A binder at this site had to cover nonpolar side chains set among charged ones while also satisfying the exposed backbone of a β-strand. The target was ribosomal RNA small subunit methyltransferase G from Alphaproteobacteria.

Target sequence: MIFSVGASFFTAEDFRAKTNVSRETIERLQVYAELLSERQKVQNLVSRNSLEDLWERHMLDSFQLAEHFQSSSGRFIDIGSGAGFPGLVLAIVTNRPVTLIESHGRKCSFLREVVEATAAPAVVLNTRVETYAAESAENPVDILTARALAPLSKLCEMAESLGARTCLFQKGARWRDELTEAQKVWKIRLEMFESRTSPDGRILRITGLARR

Starting minibinder: MKITVYVYAEDENGEKTLIKAKTFDDFEEALDYKLKYPPGPATNLDGDPDDPIIPPSDKFTPILVDEDE

Computed backbone of the complex, before any changes:
């Protein structure tokens, strides 16, 4: 057999074709991808397997939230930003300013390097969500994003403390169980969307959040 | 417990028209009902036979709202 049949990884070119982002935007995201790959050699920013499929498992996975932004202005905060997903990608592709909240100093150092190299409209705060919320209660949050930070009930607690008007949370295969547990404590207004990158996962848009 | 699922039809301009609202006293039943109307072209859904006929260009936009006092 001369031909081998196997899946190729989703590429930057596949990403651009699927998202129709400008050449300038894809070039900024390619700089981001290069910096991530270099830093991953000395710091575990993402899982090693996910880095091999970066353009689908991180870039497209983040980008897909952009169509669910229903407001054009107001504060955008990403919590537990880690390597910058989804918040930093969203800032680059939408040009919407974001505040990235990350508690680990070395991750914040990476995020700031990416922000500088890509000219992303992002500010990195090296703090815990709880500390930030206590210090900034008077400034309402329009959009709050999170991926893989905590169980949904805990994310709701963080969202309430931030005064978030709209939450966009990326949840994995246990999204239904997490909703069932969260609704025991939280009253919500819920919209749900399928994920382009995780068939068992869901994107949750939550508004009207209040304790029971 | 009072949970209402509002099902809208959204046209090409983003204008929403309420098609149906159904209230439940159980979260799992409300969630099951919401899942019958995933966002997307209305022609791709097995809807309630009592639902109005929806133009092919419209999309369902179901919203679950916890209405507890």
């Amino acid at each position: 057999m001369i031909f081998s049949v196997g899946a190729s990884f989703f590429t930057a070119e596949d990403f651009r074709a699927k998202t129709n982002v400008s050449r300038e935007t894809i070039e900024r995201l390619q700089v981001y991808a290069e910096l991530l790959s270099e830093r991953q050699k000395v710091q575990n920013l993402v899982s090693r397997n996910s880095l091999e499929d970066l353009w689908e498992r991180h870039m497209l996975d983040s980008f897909q939230l952009a169509e669910h932004f229903q407001s054009s202005s107001g504060r955008f905060i990403d919590i537990g930003s880690g390597a910058g997903f989804p918040g930093l990608v969203l800032a680059i592709v939408t040009n919407r300013p974001v505040t990235l909240i990350e508690s680990h100093g070395r991750k914040c150092s990476f995020l700031r390097e990416v922000v500088e190299a890509t000219a992303a409209p992002a500010v990195v705060l090296n703090t815990r969500v709880e500390t930030y919320a206590a210090e900034s209660a008077e400034n309402p949050v329009d959009i709050l994003t999170a991926r893989a930070l905590a169980p949904l009930s805990k994310l709701c607690e963080m969202a309430e403390s931030l005064g978030a008007r709209t939450c966009l949370f990326q949840k994995g295969a246990r999204w239904r169980d997490e909703l069932t547990e969260a609704q025991k404590v939280w009253k919500i207004r819920l919209e749900m969307f399928e994920s382009r990158t995780s068939p068992d996962g869901r994107i949750l848009r939550i508004t009207g959040l209040a304790r029971r | 417990m009072k949970i209402t699922v509002y099902v809208y039809a959204e046209d090409e301009n983003g204008e929403k028209t309420l098609i149906k609202a159904k209230t439940f006293d159980d979260f799992e039943e409300a969630l099951d009902y919401k899942l019958k109307y995933p966002p997307g072209p209305a022609t791709n859904l097995d809807g309630d036979p009592d639902d109005p006929i929806i133009p092919p260009s419209d999309k369902f936009t179901p919203i679950l709202v916890d209405e507890d006092e």

All structures and outcomes described here were predicted by computation, and none was measured.

The 69-residue binder began with its helix against the target helix spanning Trp175 to Gln183. Its third strand paired with the target backbone at Ile188 and Leu190, and its acidic tail met Lys187 and Arg212. Throughout, residues numbered above 69 belong to the target. Each mutant was made from, and compared with, the working design, meaning the best so far.

## Mutant 1

E28D/L35V/L64F ranked worse than the starting design. Val35 lost leucine's contacts with Trp175 and Met192, probably because it was too short. Asp28 kept the salt bridge to Arg176 but not the hydrogen bond to Thr180. New packing of Phe64 against Leu190 and Met192 evidently did not compensate.

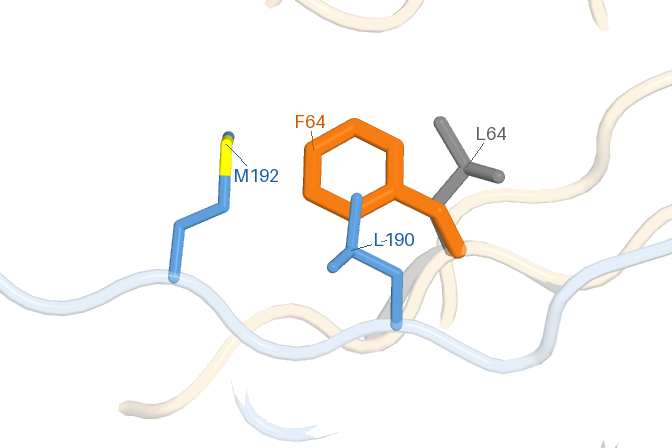
L64F beside Leu190 and Met192, with the old side chain gray, the new one orange and target residues blue. Dashes in these pictures mark polar contacts in a single prediction; a bond that most other predictions lack is treated as absent in the text.

## Mutant 2

With F27M/D32E/L35S/E69S, the modelled interface deteriorated sharply. No reliable placement emerged. Phe27 had rested on Leu179, Thr180 and Gln183, and Leu35 on Trp175 and Met192, so a flexible methionine and a small polar serine may have undermined the helix's seating.

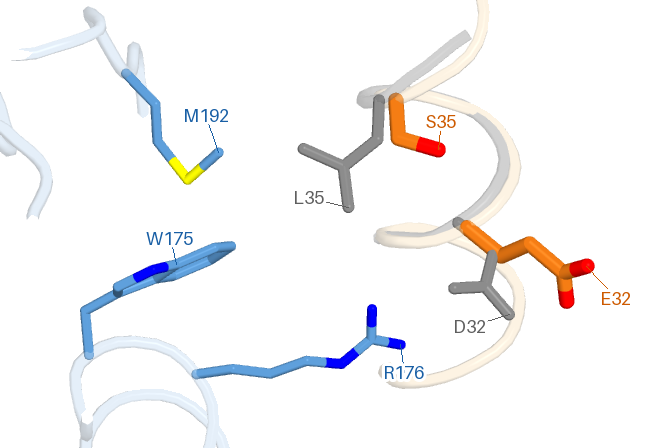
L35S and D32E, overlaid on the earlier pose, near Trp175, Arg176 and Met192.

## Mutant 3

E15K/P62V/D66E/E69K ranked worse. Glu66 retained the salt bridge to Arg212 but lost the backbone hydrogen bond to Ile188. Nearby, Asp68 traded its original contacts for a salt bridge to Lys187. Conserving the charge at position 66 had not preserved the tail's geometry.

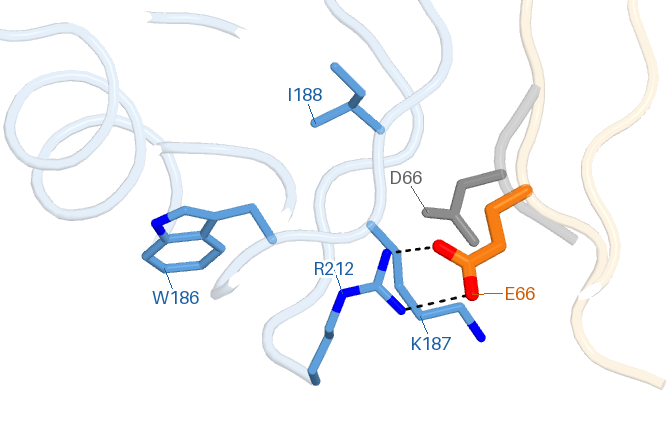
D66E with Lys187, Ile188 and Arg212.

## Mutant 4

The combination F27I/L31F/I63T/D66P ranked far worse. The binder could not be positioned with confidence. Every replaced residue had touched the target, and proline, which lacks an amide hydrogen, may have disrupted strand pairing with Ile188.

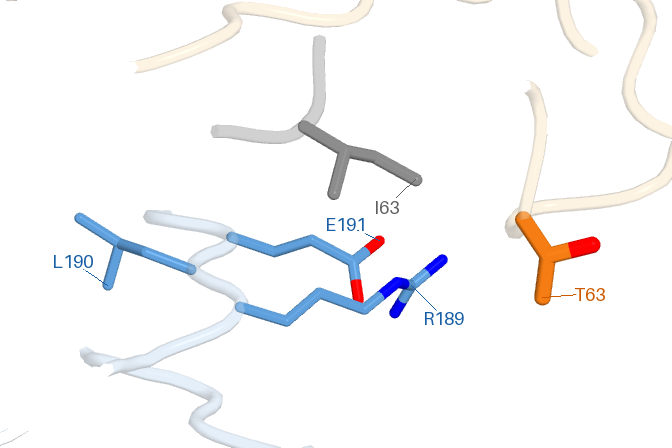
I63T, overlaid on the earlier pose, beside Arg189 and Glu191.

## Mutant 5

D11N/K34L/I63V/E69D improved the modelled interface greatly and became the working design. In the helix, Lys34 had lain against Leu190, Glu191 and Met192. Leu34 stayed on Met192, while Leu31 gained contact with Leu179. Leucine plausibly suited this largely nonpolar patch better than a charged residue, although its effect was not isolated. Val63 preserved packing against Arg189 and Glu191, Asp69 only grazed Lys187, and Asn11 made no stable target contact.

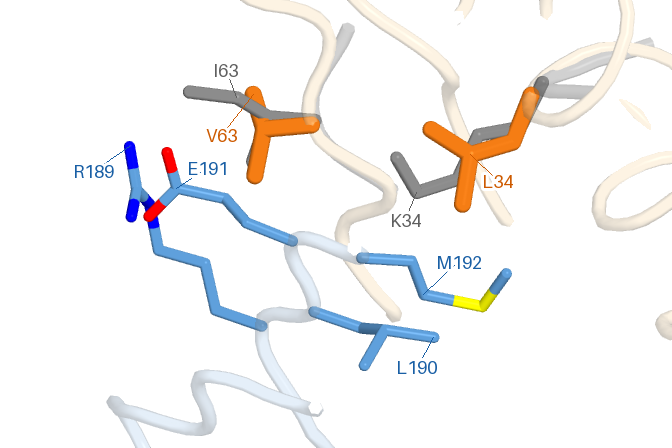
I63V and K34L along the target strand from Arg189 to Met192.

## Mutant 6

K16E/L35M/K59E ranked worse than the new working design. Met35 touched Trp175 and Met192 as leucine had, and strand positions 16 and 59 had no persistent target partners before or after. The contacts did not explain the decline.

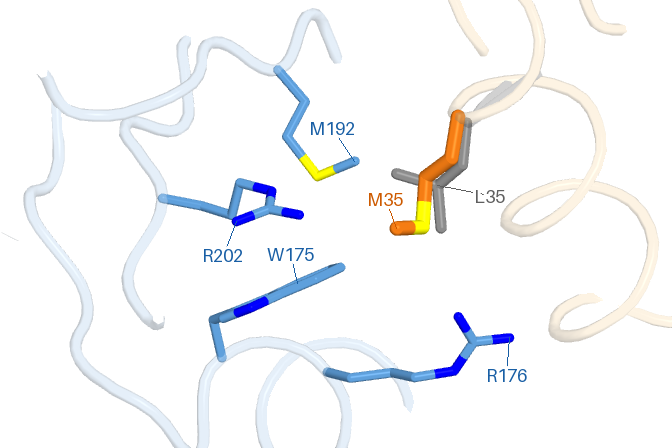
L35M near Trp175 and Met192.

## Mutant 7

E28D/L35M/F60L ranked better, and its replacements were carried forward. The shorter Asp28 kept glutamate's salt bridge to Arg176 and hydrogen bond to Thr180, adding a backbone hydrogen bond with Arg176. Met35 maintained the existing packing, and Leu60 lay outside the interface. The gain came despite Lys16 approaching the like-charged Arg189. E28D and L35M had each appeared in a poorer mutant, so neither could be credited alone.

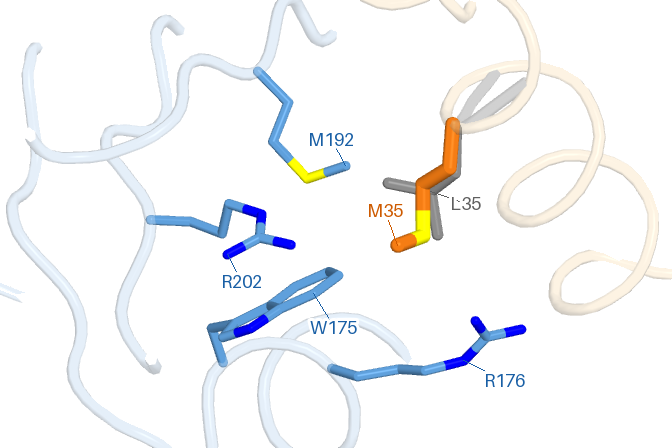
L35M among Trp175, Arg176, Met192 and Arg202.

## Mutant 8

The modelled interface deteriorated markedly with L31F/M35R/L64I. Arg35 gave up Trp175 and Met192 and brought a positive charge near Arg176, a likely source of repulsion. Phe31 kept leucine's partners and Ile64 added packing, but Asp28 lost its bond to Thr180.

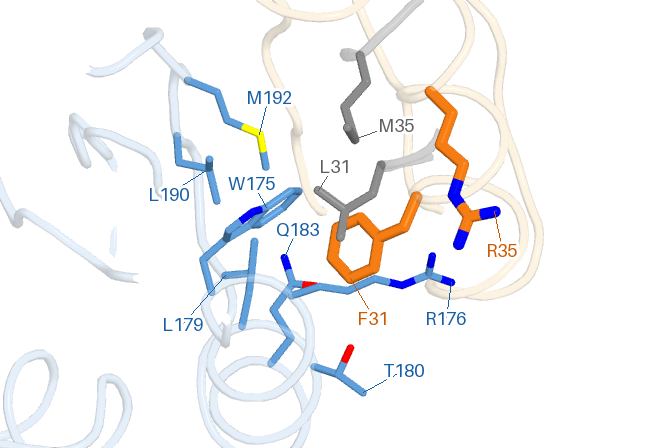
L31F and M35R facing Trp175, Arg176, Leu179 and Met192.

## Mutant 9

D28N/L31M/L64E ranked far worse. Its binding mode was uncertain. Asn28 removed the charge that had paired with Arg176, and Glu64 introduced one at a position beside nonpolar Leu190. Either could have contributed.

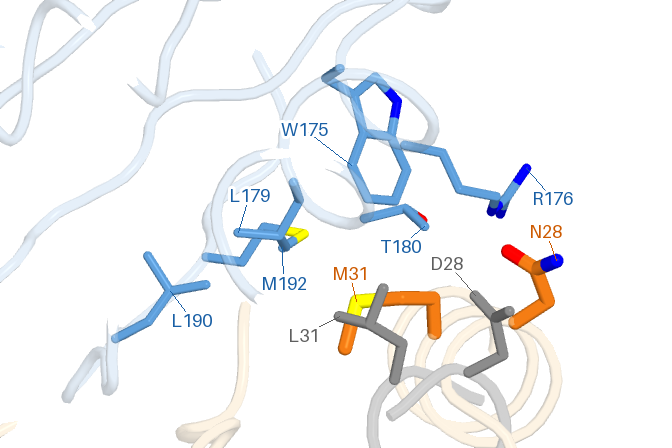
L31M and D28N, overlaid on the earlier pose, near Arg176, Leu179 and Thr180.

## Mutant 10

A large deterioration of the modelled interface followed K16E/T43E/K59P/L64I. Glu16 ended the like-charge approach to Arg189 and Ile64 kept the backbone bond to Leu190, yet Phe27 lost Thr180 and Leu34 lost Leu190. These modest shifts hardly explained the drop, though Pro59 may have distorted the binder's third strand.

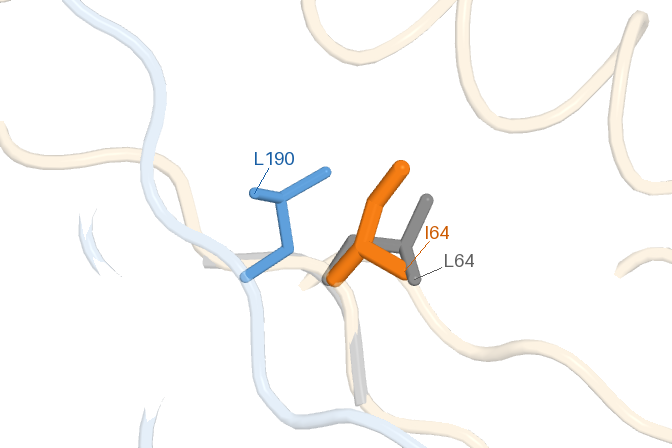
L64I beside Leu190.

## Mutant 11

D28Q/L31D/M35L/D66L ranked much worse. The binder adopted a different pose. Asp31 formed a salt bridge with Arg202 where Leu31 had packed against Arg176 and Leu179, and Leu66 paired with the backbone of Leu190 rather than Ile188. Positions 28 and 66 lost their salt bridges. Redistributing charged and nonpolar residues apparently spoiled the original alignment.

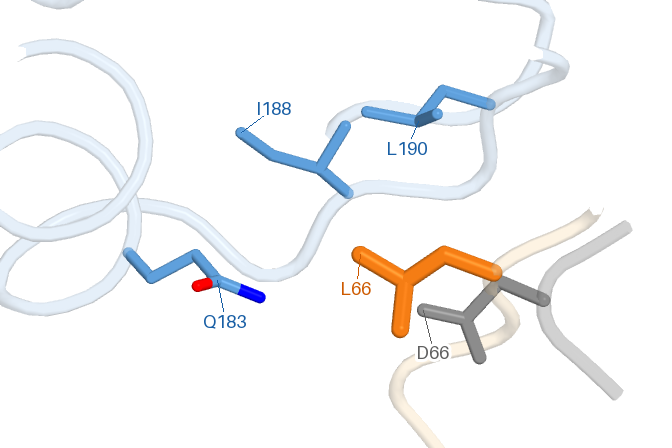
D66L near Ile188 and Leu190, with the old binder overlaid on the new pose.

## Mutant 12

With D46P/S57G/L64I/V65E, the modelled interface deteriorated. Glu65 formed a salt bridge with Arg189, which valine had only brushed, but Asp68 lost its bridge to Arg212 and Leu34 lost Leu190. The loop replacements at 46 and 57 stayed off the target, so any effect of theirs was presumably indirect.

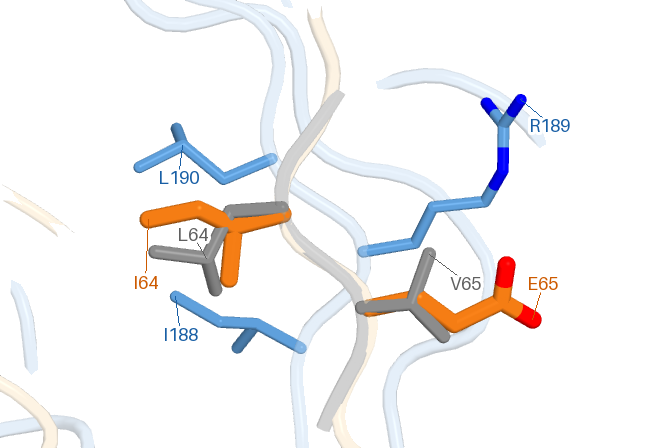
L64I and V65E beside Ile188, Arg189 and Leu190.

## Mutant 13

F27Y/L64Q/V65Y ranked far worse. No dependable complex was predicted. The hydroxyl of Tyr27 and the amide of Gln64 added polarity at positions that had faced Leu179 and Leu190, respectively, where burying such groups could be costly.

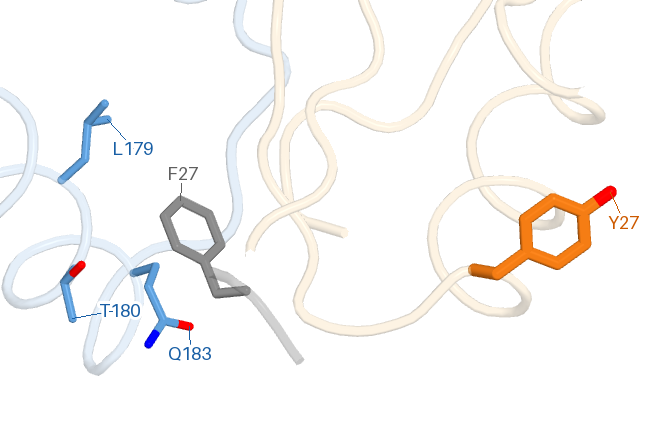
F27Y, overlaid on the earlier pose, with Leu179, Thr180 and Gln183.

## Mutant 14

L31F/D32E/L34F caused the modelled interface to deteriorate severely. The new side chains all kept their predecessors' partners, and Phe31 also reached Trp175. However, Phe27 lost Leu179 and Thr180, and Asp28 lost its backbone bond with Arg176, suggesting that the bulky rings displaced the helix.

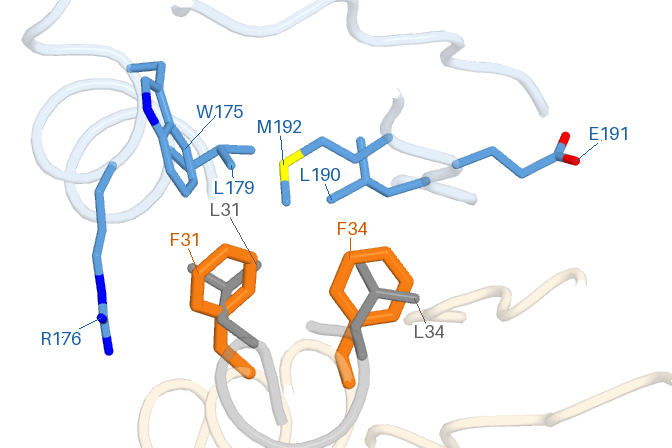
L31F and L34F against Trp175, Leu179, Leu190 and Met192.

## Mutant 15

The set D28E/L64K/D68S ranked far worse. Its placement was unresolved. Glu28 had been tolerated earlier, so the likelier causes were a charge beside Leu190 and removal of the tail carboxylate at 68 that had paired with Arg212.

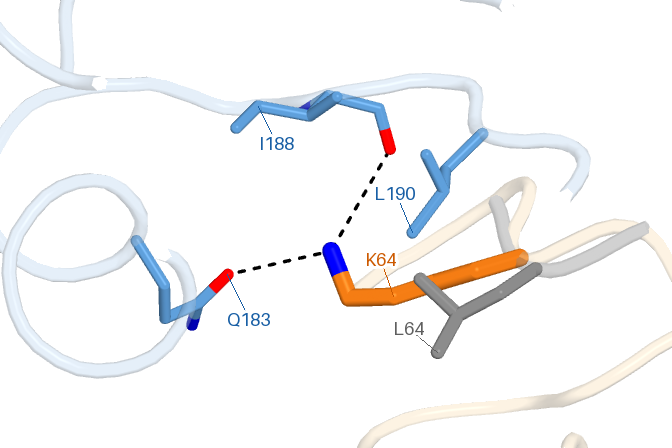
L64K, overlaid on the earlier pose, near Gln183, Ile188 and Leu190.

## Mutant 16

M1R/D32G/L64Y/V65L ranked worse. Gly32 forfeited the salt bridge to Arg176 and may have loosened the helix, where Asp28 lost its hydrogen bonds. Arg1 bonded to Gln183 but sat near the positive Arg212. Extra packing by Tyr64 on Ile188 and Leu190, and by Leu65 on Arg189, was apparently insufficient.

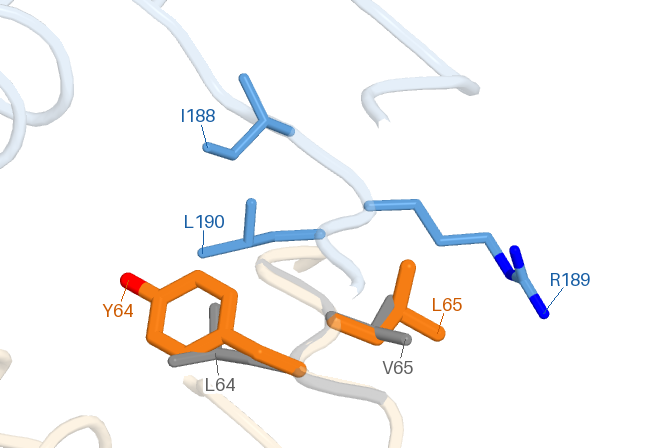
L64Y and V65L beside Ile188, Arg189 and Leu190.

## The resulting interface

Mutant 7 was the best design overall. It carried D11N/E28D/K34L/L35M/F60L/I63V/E69D, ranked far better than the start and had a confidently predicted interface.

Final sequence: MKITVYVYAENENGEKTLIKAKTFDDFDEALDYLMKYPPGPATNLDGDPDDPIIPPSDKLTPVLVDEDD

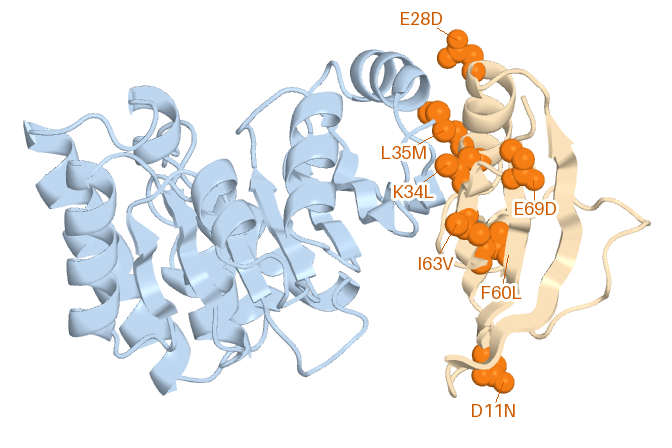
The final complex, with the target pale blue, the binder pale orange and side chains differing from the start as orange spheres.

Because replacements were always combined, preferences at single positions remained inferences. The predictions favored a nonpolar face on the binder helix: Phe27 and Leu31 over target Leu179, Leu34 over Leu190 and Met192, and methionine or leucine at 35 reaching Trp175 and Met192. Alongside it, Asp28 and Asp32 paired with Arg176. On the binder's strand and tail, they favored Val63 against Arg189 and Glu191, backbone pairing of Leu64 with Leu190 and Asp66 with Ile188, and aspartates at 66 and 68 for Arg212.

The predictions disfavored mutants with aromatic bulk at 31 or 34, a short or positive side chain at 35, a polar or charged one at 64, proline in the third strand, or loss of the acids facing Arg176 and Arg212.